Side-chain swaps in an antibody Fv modelled against an MmcQ/YjbR family protein

The target is an MmcQ/YjbR family DNA-binding protein from the Terrabacteria group. The site addressed by the antibody Fv spans several strands, their neighbouring loops and part of a helix.

Target sequence: MTYERFRRLCLAQPEAEQVETWGEATFRVRGRIFAIASPEGQSVSLKASLDDQAGLVAMDPKTFSPSAYTGRFGWVRVRLAGLGVELGEKLVRNAWERTAPRRLVGQNARRR

Starting Fv: VH: EVQLVESGGGLIQPGGSLRLSCVVSGFTVSSYPMSWIRQAPGKGLEWVSVILRSGSTYYADSVKGRFTISRDSSQNTLYLQMNSLRAEDTAVYYCARTFVIIDAWGQGTLVTVSS VL: DIQMTQSPSPLSASVGDRVTITCQASQDIRADVNWYQQKPGKAPKLLIHDATDLGAGVPSRFSGSGSGTDFTFTISSLQPEDIATYYCQQLYENTLTFGGGTKVEIK

Predicted complex (target, then binder):
């Protein structure tokens, strides 16, 4: 997956916005961060759980690793070149769902 | 393993200058935002400065114009040049890897500014 | 610089008490608040990031809430090992600011 595709996936989430923080692109819902892009655009970080992080790393350790900053909070670092579009969509959506207020997640689920 | 080791602290007179060093291992110093954070004896934590991946630098108002943060990727070292030192600069100075959290800290180096 | 006003300081409580510490930011900082525990002679330990998210291995008695300008840190049942100074910290702009700290003592 390309960086621009990843960016578009993040911004397609309900109420998502891109905010620069300390020179990094952060993707947020209601002010909380669910994704961070590296300046090089080769890797990104996604909010997940410790269990999902462990599963992704075990499945493909060349593509997935614990995030350098927030890995102990379940964030996963993703090498974009190894990320397929279908899994990328699921991971971005899951990151948003873990971050968004329960009301907003519930409203979005009803629309599907 | 991530390690940060500060050095260069000591006793200095007001108006003097001192250069702190922080040697990092387990990562490249230029690949992460890096900060200096200080704590005066018996006091709270105070952020001093940051250098971003881009090389852009930012300073707390209390040290602007007196302190300069820099790095040297070939030595994997972060620096803090402290000029025009004042008694209120007396603190333990920590090197830290920072972004959305402060995820690694050094052990600190003591700077004492006293006549 | 963004100011973080932390209260109370100090705080005395008994084992088993619910402890609440607050921070107020001088401007809207979204949820860009972390909470640290510092024991004497040690570097601070991150407990909570992004206002609400508990770190791995952090006991569930610790929690955080808030957004905008008002943030709360809670220990639901104070334990003897929770004697420490607690700090809020913001990262909203290209600067960092700590709250003044709250020293928690057992009484």

Residues are numbered sequentially along each chain, not by an antibody convention. All structures and effects on binding are computed rather than measured, and may be mistaken.

In the starting model, both antibody chains surround target Trp22, a loop residue. The heavy chain also meets target Glu24 and Tyr69, while the light chain faces target Phe73 and the basic side chains of Arg28, Arg32 and Lys47. Each round modifies the best design so far, called the incumbent, and is judged against it.

Round 1 combines heavy-chain Pro33→Tyr + light-chain Thr52→Arg, and the pair is predicted to boost binding greatly. In CDR-H1, the proline rests only against target Trp22. The tyrosine lies against both Trp22 and Glu24, hydrogen-bonds to Glu24 and the Trp22 backbone, and uses its own backbone to bond with target Tyr69. In CDR-L2, the arginine trades threonine's hydrogen bond to target Arg32 for packing, bringing like charges close together. Heavy-chain Arg53 loses its salt bridge to target Glu40. This round cannot apportion the gain between the swaps, and both are carried forward.

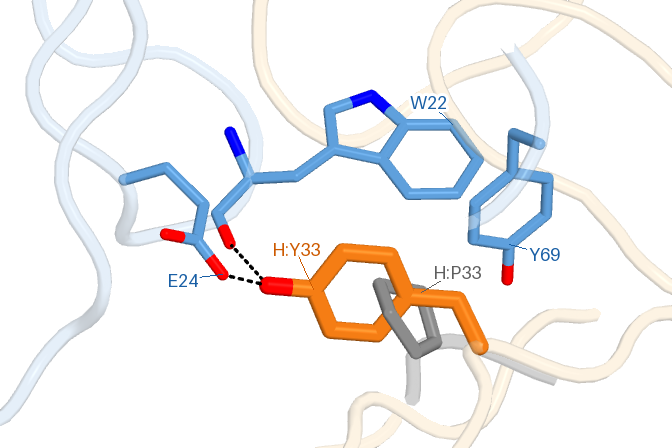
Heavy-chain Pro33→Tyr, with the old side chain in gray, the new one in orange, and target Trp22, Glu24 and Tyr69 in blue. The close-ups each come from a single predicted structure, whose polar contacts are dashed; only those that persist from model to model count as bonds in the text.

In round 2, light-chain Glu93→Lys outperforms the incumbent in silico and is kept. The backbone of this CDR-L3 glutamate hydrogen-bonds to target Trp22, whereas the lysine only grazes the target from Val19 to Trp22. Neighbouring light-chain Tyr92 gains contact with target Val19. The direct contacts explain little, though removing a negative charge near target Glu20 may contribute.

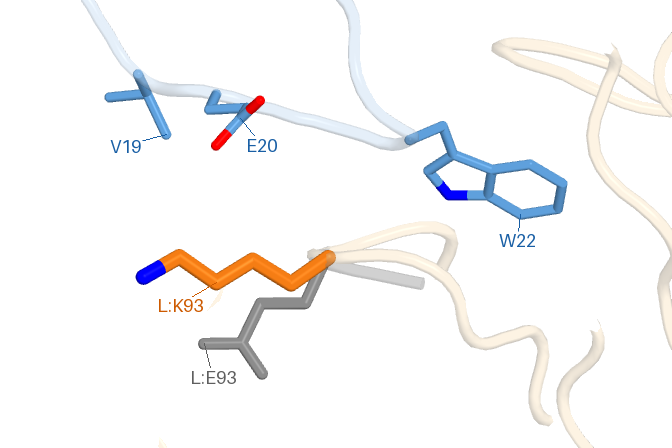
Light-chain Glu93→Lys beside target Val19, Glu20 and Trp22.

Round 3, heavy-chain Val100→Tyr + light-chain Lys93→Ala, yields a poorer predicted binder, so neither swap is retained. The CDR-H3 tyrosine settles against target Ile33 and Thr70, which valine hardly reaches, and the alanine remains as peripheral as the lysine. Elsewhere, backbone hydrogen bonds from light-chain Ala31 to target Gly31 and from light-chain Leu91 to target Trp22 disappear, although other contacts with Trp22 form. Either swap could be responsible.

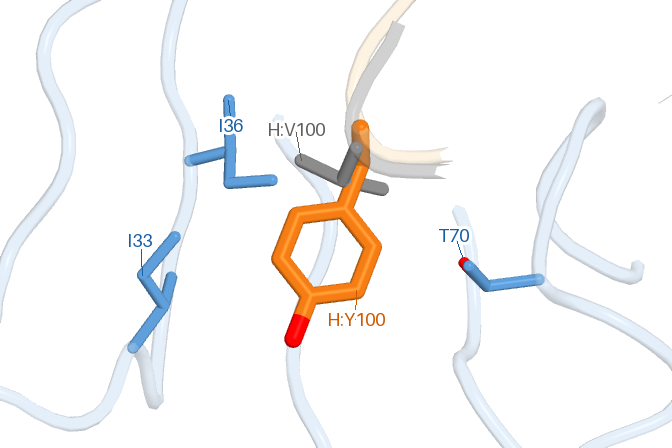
Heavy-chain Val100→Tyr with target Ile33, Ile36 and Thr70.

Light-chain Asp53→Phe, in round 4, is predicted to diminish binding sharply and is discarded. The CDR-L2 aspartate forms salt bridges with target Arg32 and Lys47, while phenylalanine merely leans on Lys47. Light-chain Asp50 also loses its salt bridge and hydrogen bond to target Arg32. This basic patch appears to need a countercharge that an aromatic ring cannot supply.

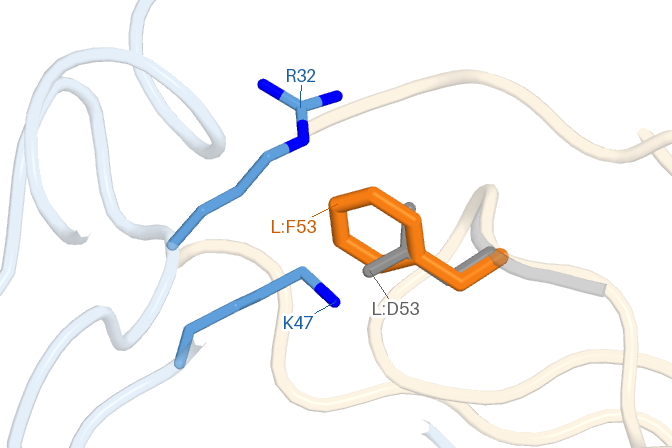
Light-chain Asp53→Phe facing target Arg32 and Lys47.

Round 5 introduces light-chain Arg30→Ser, which is expected to hurt. From CDR-L1, arginine pairs with target Glu17 and lies along target Gly31. Serine only skims the surface, and the adjacent backbone bond between light-chain Ala31 and target Gly31 is lost. A short, neutral side chain probably lacks both the reach and the charge for this spot, and the arginine stays.

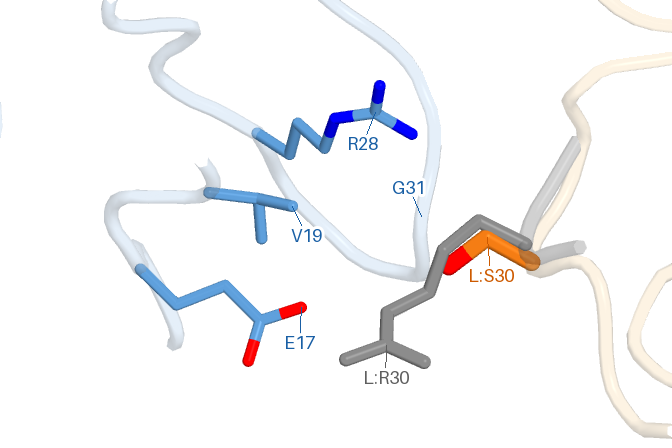
Light-chain Arg30→Ser near target Glu17, Val19, Arg28 and Gly31.

With heavy-chain Arg53→Gln + heavy-chain Thr98→Val, the round 6 design underperforms in silico and is set aside. In CDR-H2, arginine's salt bridge to target Glu24 gives way to a glutamine with no lasting contact. In CDR-H3, valine preserves the backbone bond to target Tyr69 but not threonine's contact with target Trp22. The lost charge pair is a plausible cause, but neither swap is tested alone.

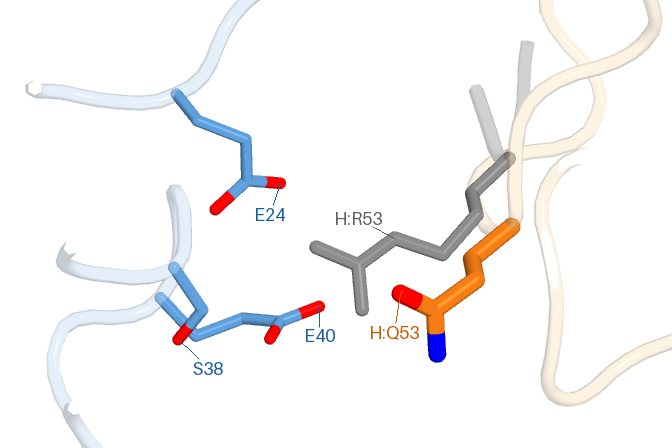
Heavy-chain Arg53→Gln with target Glu24, Ser38 and Glu40.

Round 7 applies heavy-chain Tyr33→Pro, restoring the starting residue, and the result is expected to be a weaker binder. Proline still touches target Trp22, but gives up the packing against target Glu24 and all of tyrosine's hydrogen bonds. Because light-chain Arg52 remains in place, this comparison indicates that the tyrosine makes its own contribution. The incumbent stands.

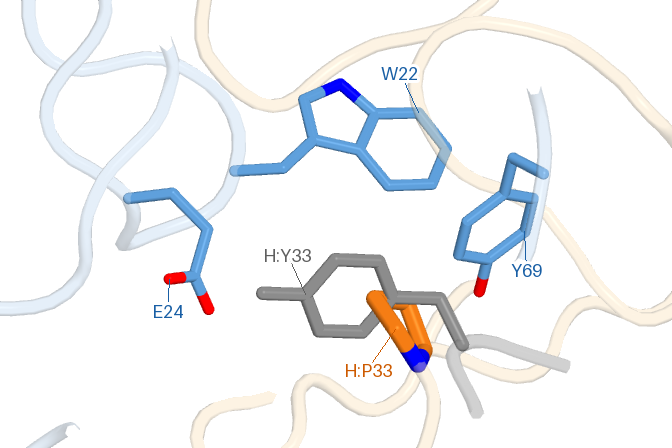
Heavy-chain Tyr33→Pro alongside target Trp22, Glu24 and Tyr69.

In round 8, heavy-chain Tyr33→Phe gives a better predicted binder, which becomes the incumbent. Phenylalanine keeps the ring against target Trp22 and Glu24 and retains the backbone bond to target Tyr69, shedding only the side-chain hydrogen bonds. The ring therefore seems to be the useful part. A hydroxyl must give up water to enter an interface, and its bonds here may not repay that cost.

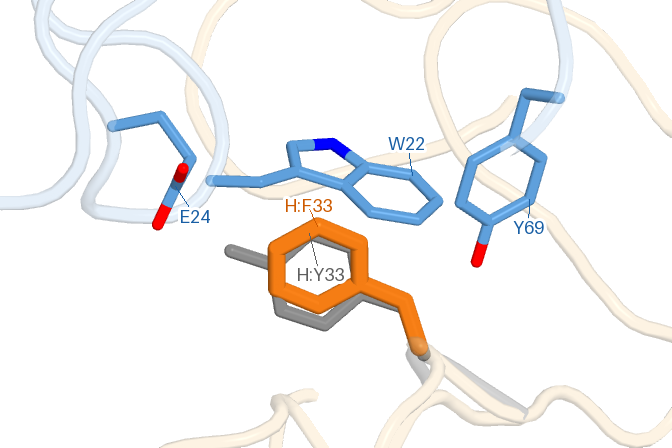
Heavy-chain Tyr33→Phe alongside target Trp22, Glu24 and Tyr69.

Heavy-chain Val100→Met, in round 9, leaves predicted binding about the same, and valine is retained. Methionine extends to target Ile36, Thr70 and Trp75, where valine makes only glancing contact with the surface. The added packing may be offset by the cost of ordering a flexible side chain.

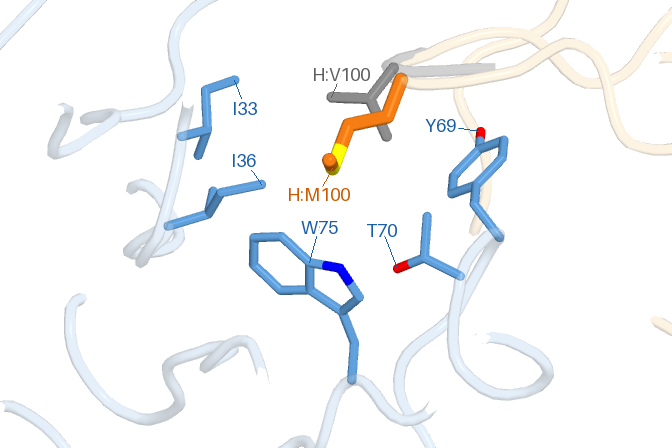
Heavy-chain Val100→Met among target Ile33, Ile36, Tyr69, Thr70 and Trp75.

Round 10 tests light-chain Tyr92→Phe, which makes no appreciable difference in silico. Either ring at this CDR-L3 position sits against target Val19, suggesting that the hydroxyl matters little there. The incumbent keeps its tyrosine.

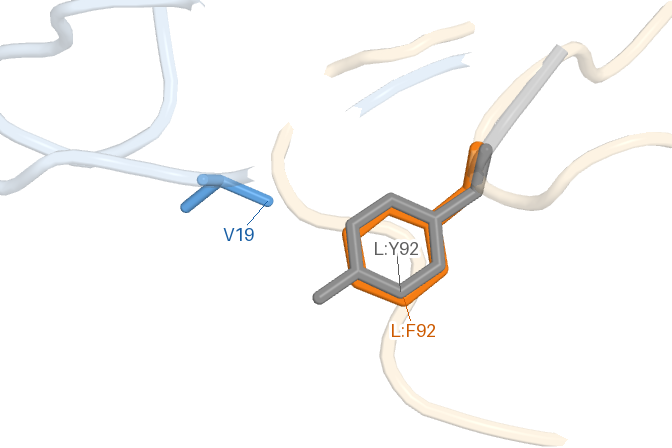
Light-chain Tyr92→Phe next to target Val19.

In round 11, light-chain Arg30→Lys is expected to be roughly neutral and is not adopted. Lysine reproduces arginine's salt bridge to target Glu17 and its contact with target Gly31. Taken with the serine result, this suggests that a long, positively charged side chain matters more than the particular charged group.

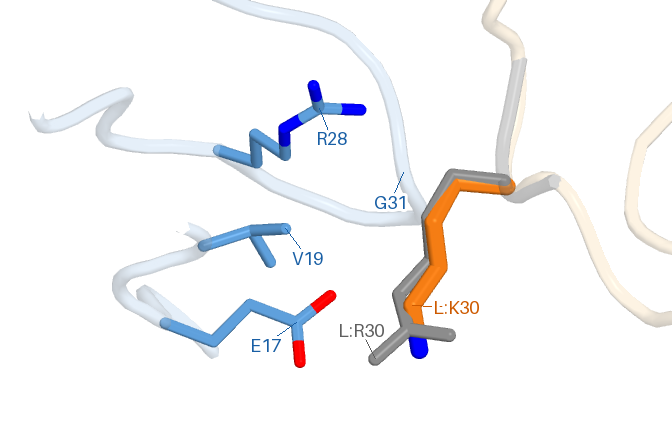
Light-chain Arg30→Lys near target Glu17, Val19, Arg28 and Gly31.

Round 12 brings heavy-chain Ser35→Leu, which is predicted to diminish binding. The CDR-H1 serine scarcely meets target Trp22, while leucine presses against it. However, heavy-chain Phe33 loses its backbone bond to target Tyr69, as does light-chain Lys93 to target Trp22. The extra bulk may shift the fit around the tryptophan, and serine remains.

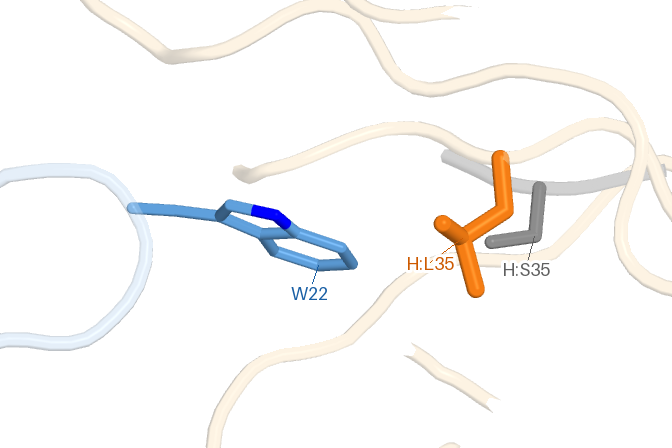
Heavy-chain Ser35→Leu beside target Trp22.

Light-chain Asp32→Ser, in round 13, is expected to help and is carried forward. At this CDR-L1 position, a salt bridge with target Arg28 becomes a hydrogen bond. Heavy-chain Trp47 and Tyr58 now reach target Trp22, and heavy-chain Phe99 exchanges its contact with that residue for one with target Thr21. Losing a salt bridge does not itself explain a gain, but the smaller side chain may let the Fv seat more favorably.

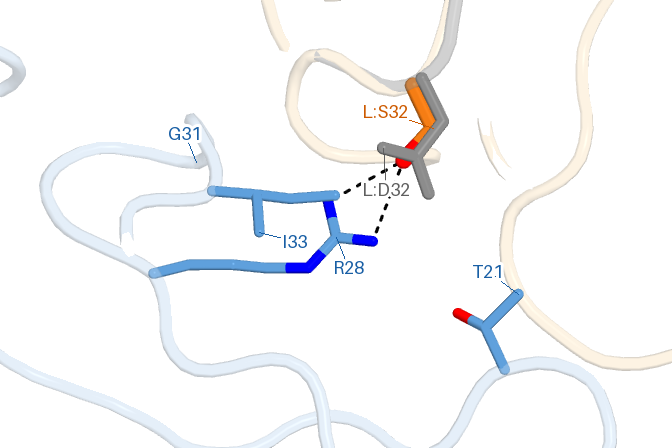
Light-chain Asp32→Ser with target Thr21, Arg28, Gly31 and Ile33.

In round 14, heavy-chain Phe99→Gln underperforms in silico and is dropped. The CDR-H3 ring spans target Thr21, Glu24, Ile36 and Tyr69. Glutamine hydrogen-bonds to Glu24 but keeps only the packing with Tyr69, and the salt bridge from light-chain Asp50 to target Arg32 also goes. A polar bond apparently cannot replace broad coverage of this partly hydrophobic surface.

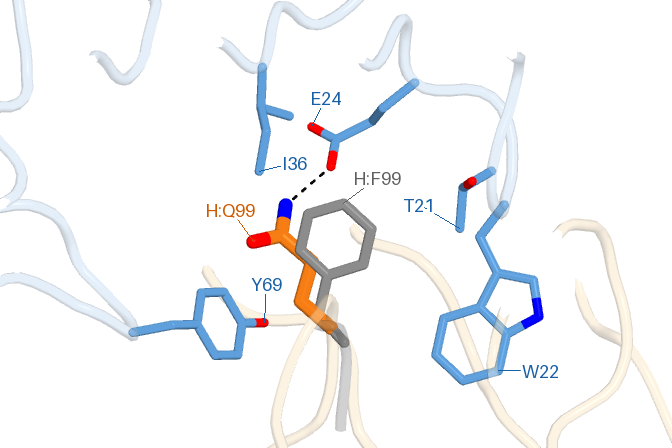
Heavy-chain Phe99→Gln among target Thr21, Trp22, Glu24, Ile36 and Tyr69.

Round 15, light-chain Leu96→Glu, produces a poorer predicted binder. The CDR-L3 leucine lines the pocket for target Trp22, whereas glutamate finds no stable partner on the target. Heavy-chain Thr98 also loses touch with the tryptophan, although light-chain Asn94 gains contact with it. A carboxylate is probably ill suited to this nonpolar setting, and leucine is kept.

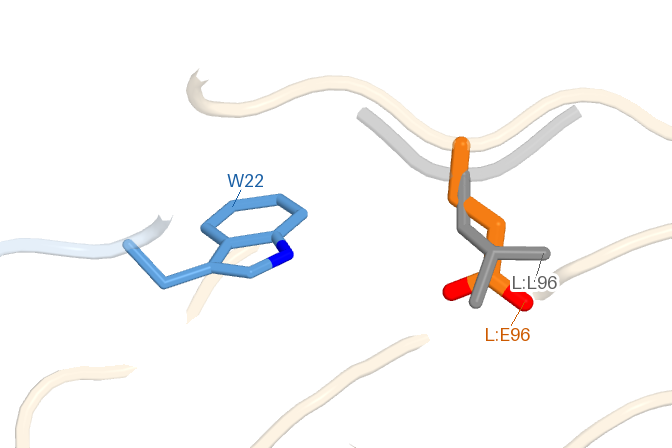
Light-chain Leu96→Glu next to target Trp22.

Round 16 makes the swap heavy-chain Phe33→Val, giving what is expected to be a weaker binder. Valine maintains the contact with target Trp22 and the backbone bond to target Tyr69, but falls short of target Glu24. The links from heavy-chain Thr98 to target Tyr69 and from light-chain Asp50 to target Arg32 are lost too. As with proline, the inference is that this position benefits from the reach of an aromatic ring. Phenylalanine stays.

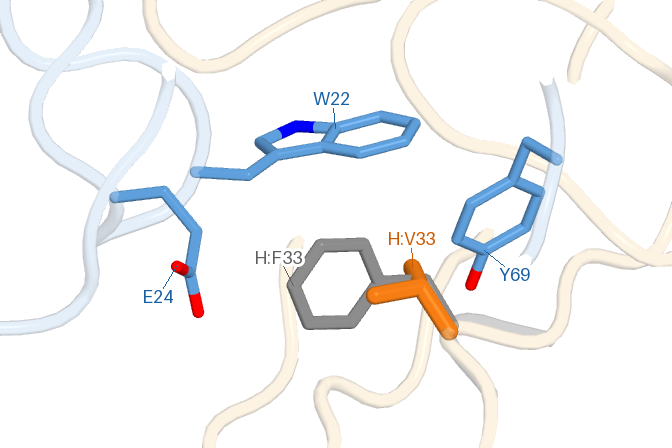
Heavy-chain Phe33→Val alongside target Trp22, Glu24 and Tyr69.

The best design overall is that of round 13, a far better predicted binder than the starting Fv, with a confidently modelled interface. It carries heavy-chain Pro33→Phe + light-chain Asp32→Ser + light-chain Thr52→Arg + light-chain Glu93→Lys. Of these, only the swap at light-chain 52 lacks a separate test of its position, so its contribution is unknown.

Final Fv: VH: EVQLVESGGGLIQPGGSLRLSCVVSGFTVSSYFMSWIRQAPGKGLEWVSVILRSGSTYYADSVKGRFTISRDSSQNTLYLQMNSLRAEDTAVYYCARTFVIIDAWGQGTLVTVSS VL: DIQMTQSPSPLSASVGDRVTITCQASQDIRASVNWYQQKPGKAPKLLIHDARDLGAGVPSRFSGSGSGTDFTFTISSLQPEDIATYYCQQLYKNTLTFGGGTKVEIK

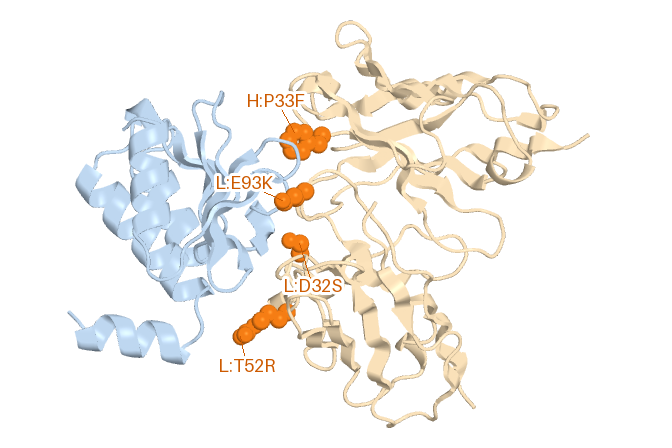
The whole final complex, with the target in pale blue, the Fv in pale orange and side chains that differ from the start as orange spheres.

The predictions favor a binder that encloses target Trp22 in a largely nonpolar pocket and covers the nearby Glu24 and Tyr69 with aromatic rings. Phenylalanine is the preferred residue among those tried at heavy-chain 33 and 99, with leucine at light-chain 96 and the small serine at heavy-chain 35. Around this core, they favor aspartate at light-chain 53 for target Arg32 and Lys47, and arginine or lysine at light-chain 30 for target Glu17. Arginine at heavy-chain 53, facing target Glu24, is supported less directly. Not every acidic residue is worth keeping, since serine is preferred to aspartate at light-chain 32 and lysine to glutamate at light-chain 93.

Extra bulk at heavy-chain 100 and removal of the hydroxyl at light-chain 92 show no computed benefit. The changes to avoid are neutralizing light-chain 53 or 30, crowding target Trp22 from heavy-chain 35, putting an acidic side chain at light-chain 96, and removing the ring at heavy-chain 33 or 99.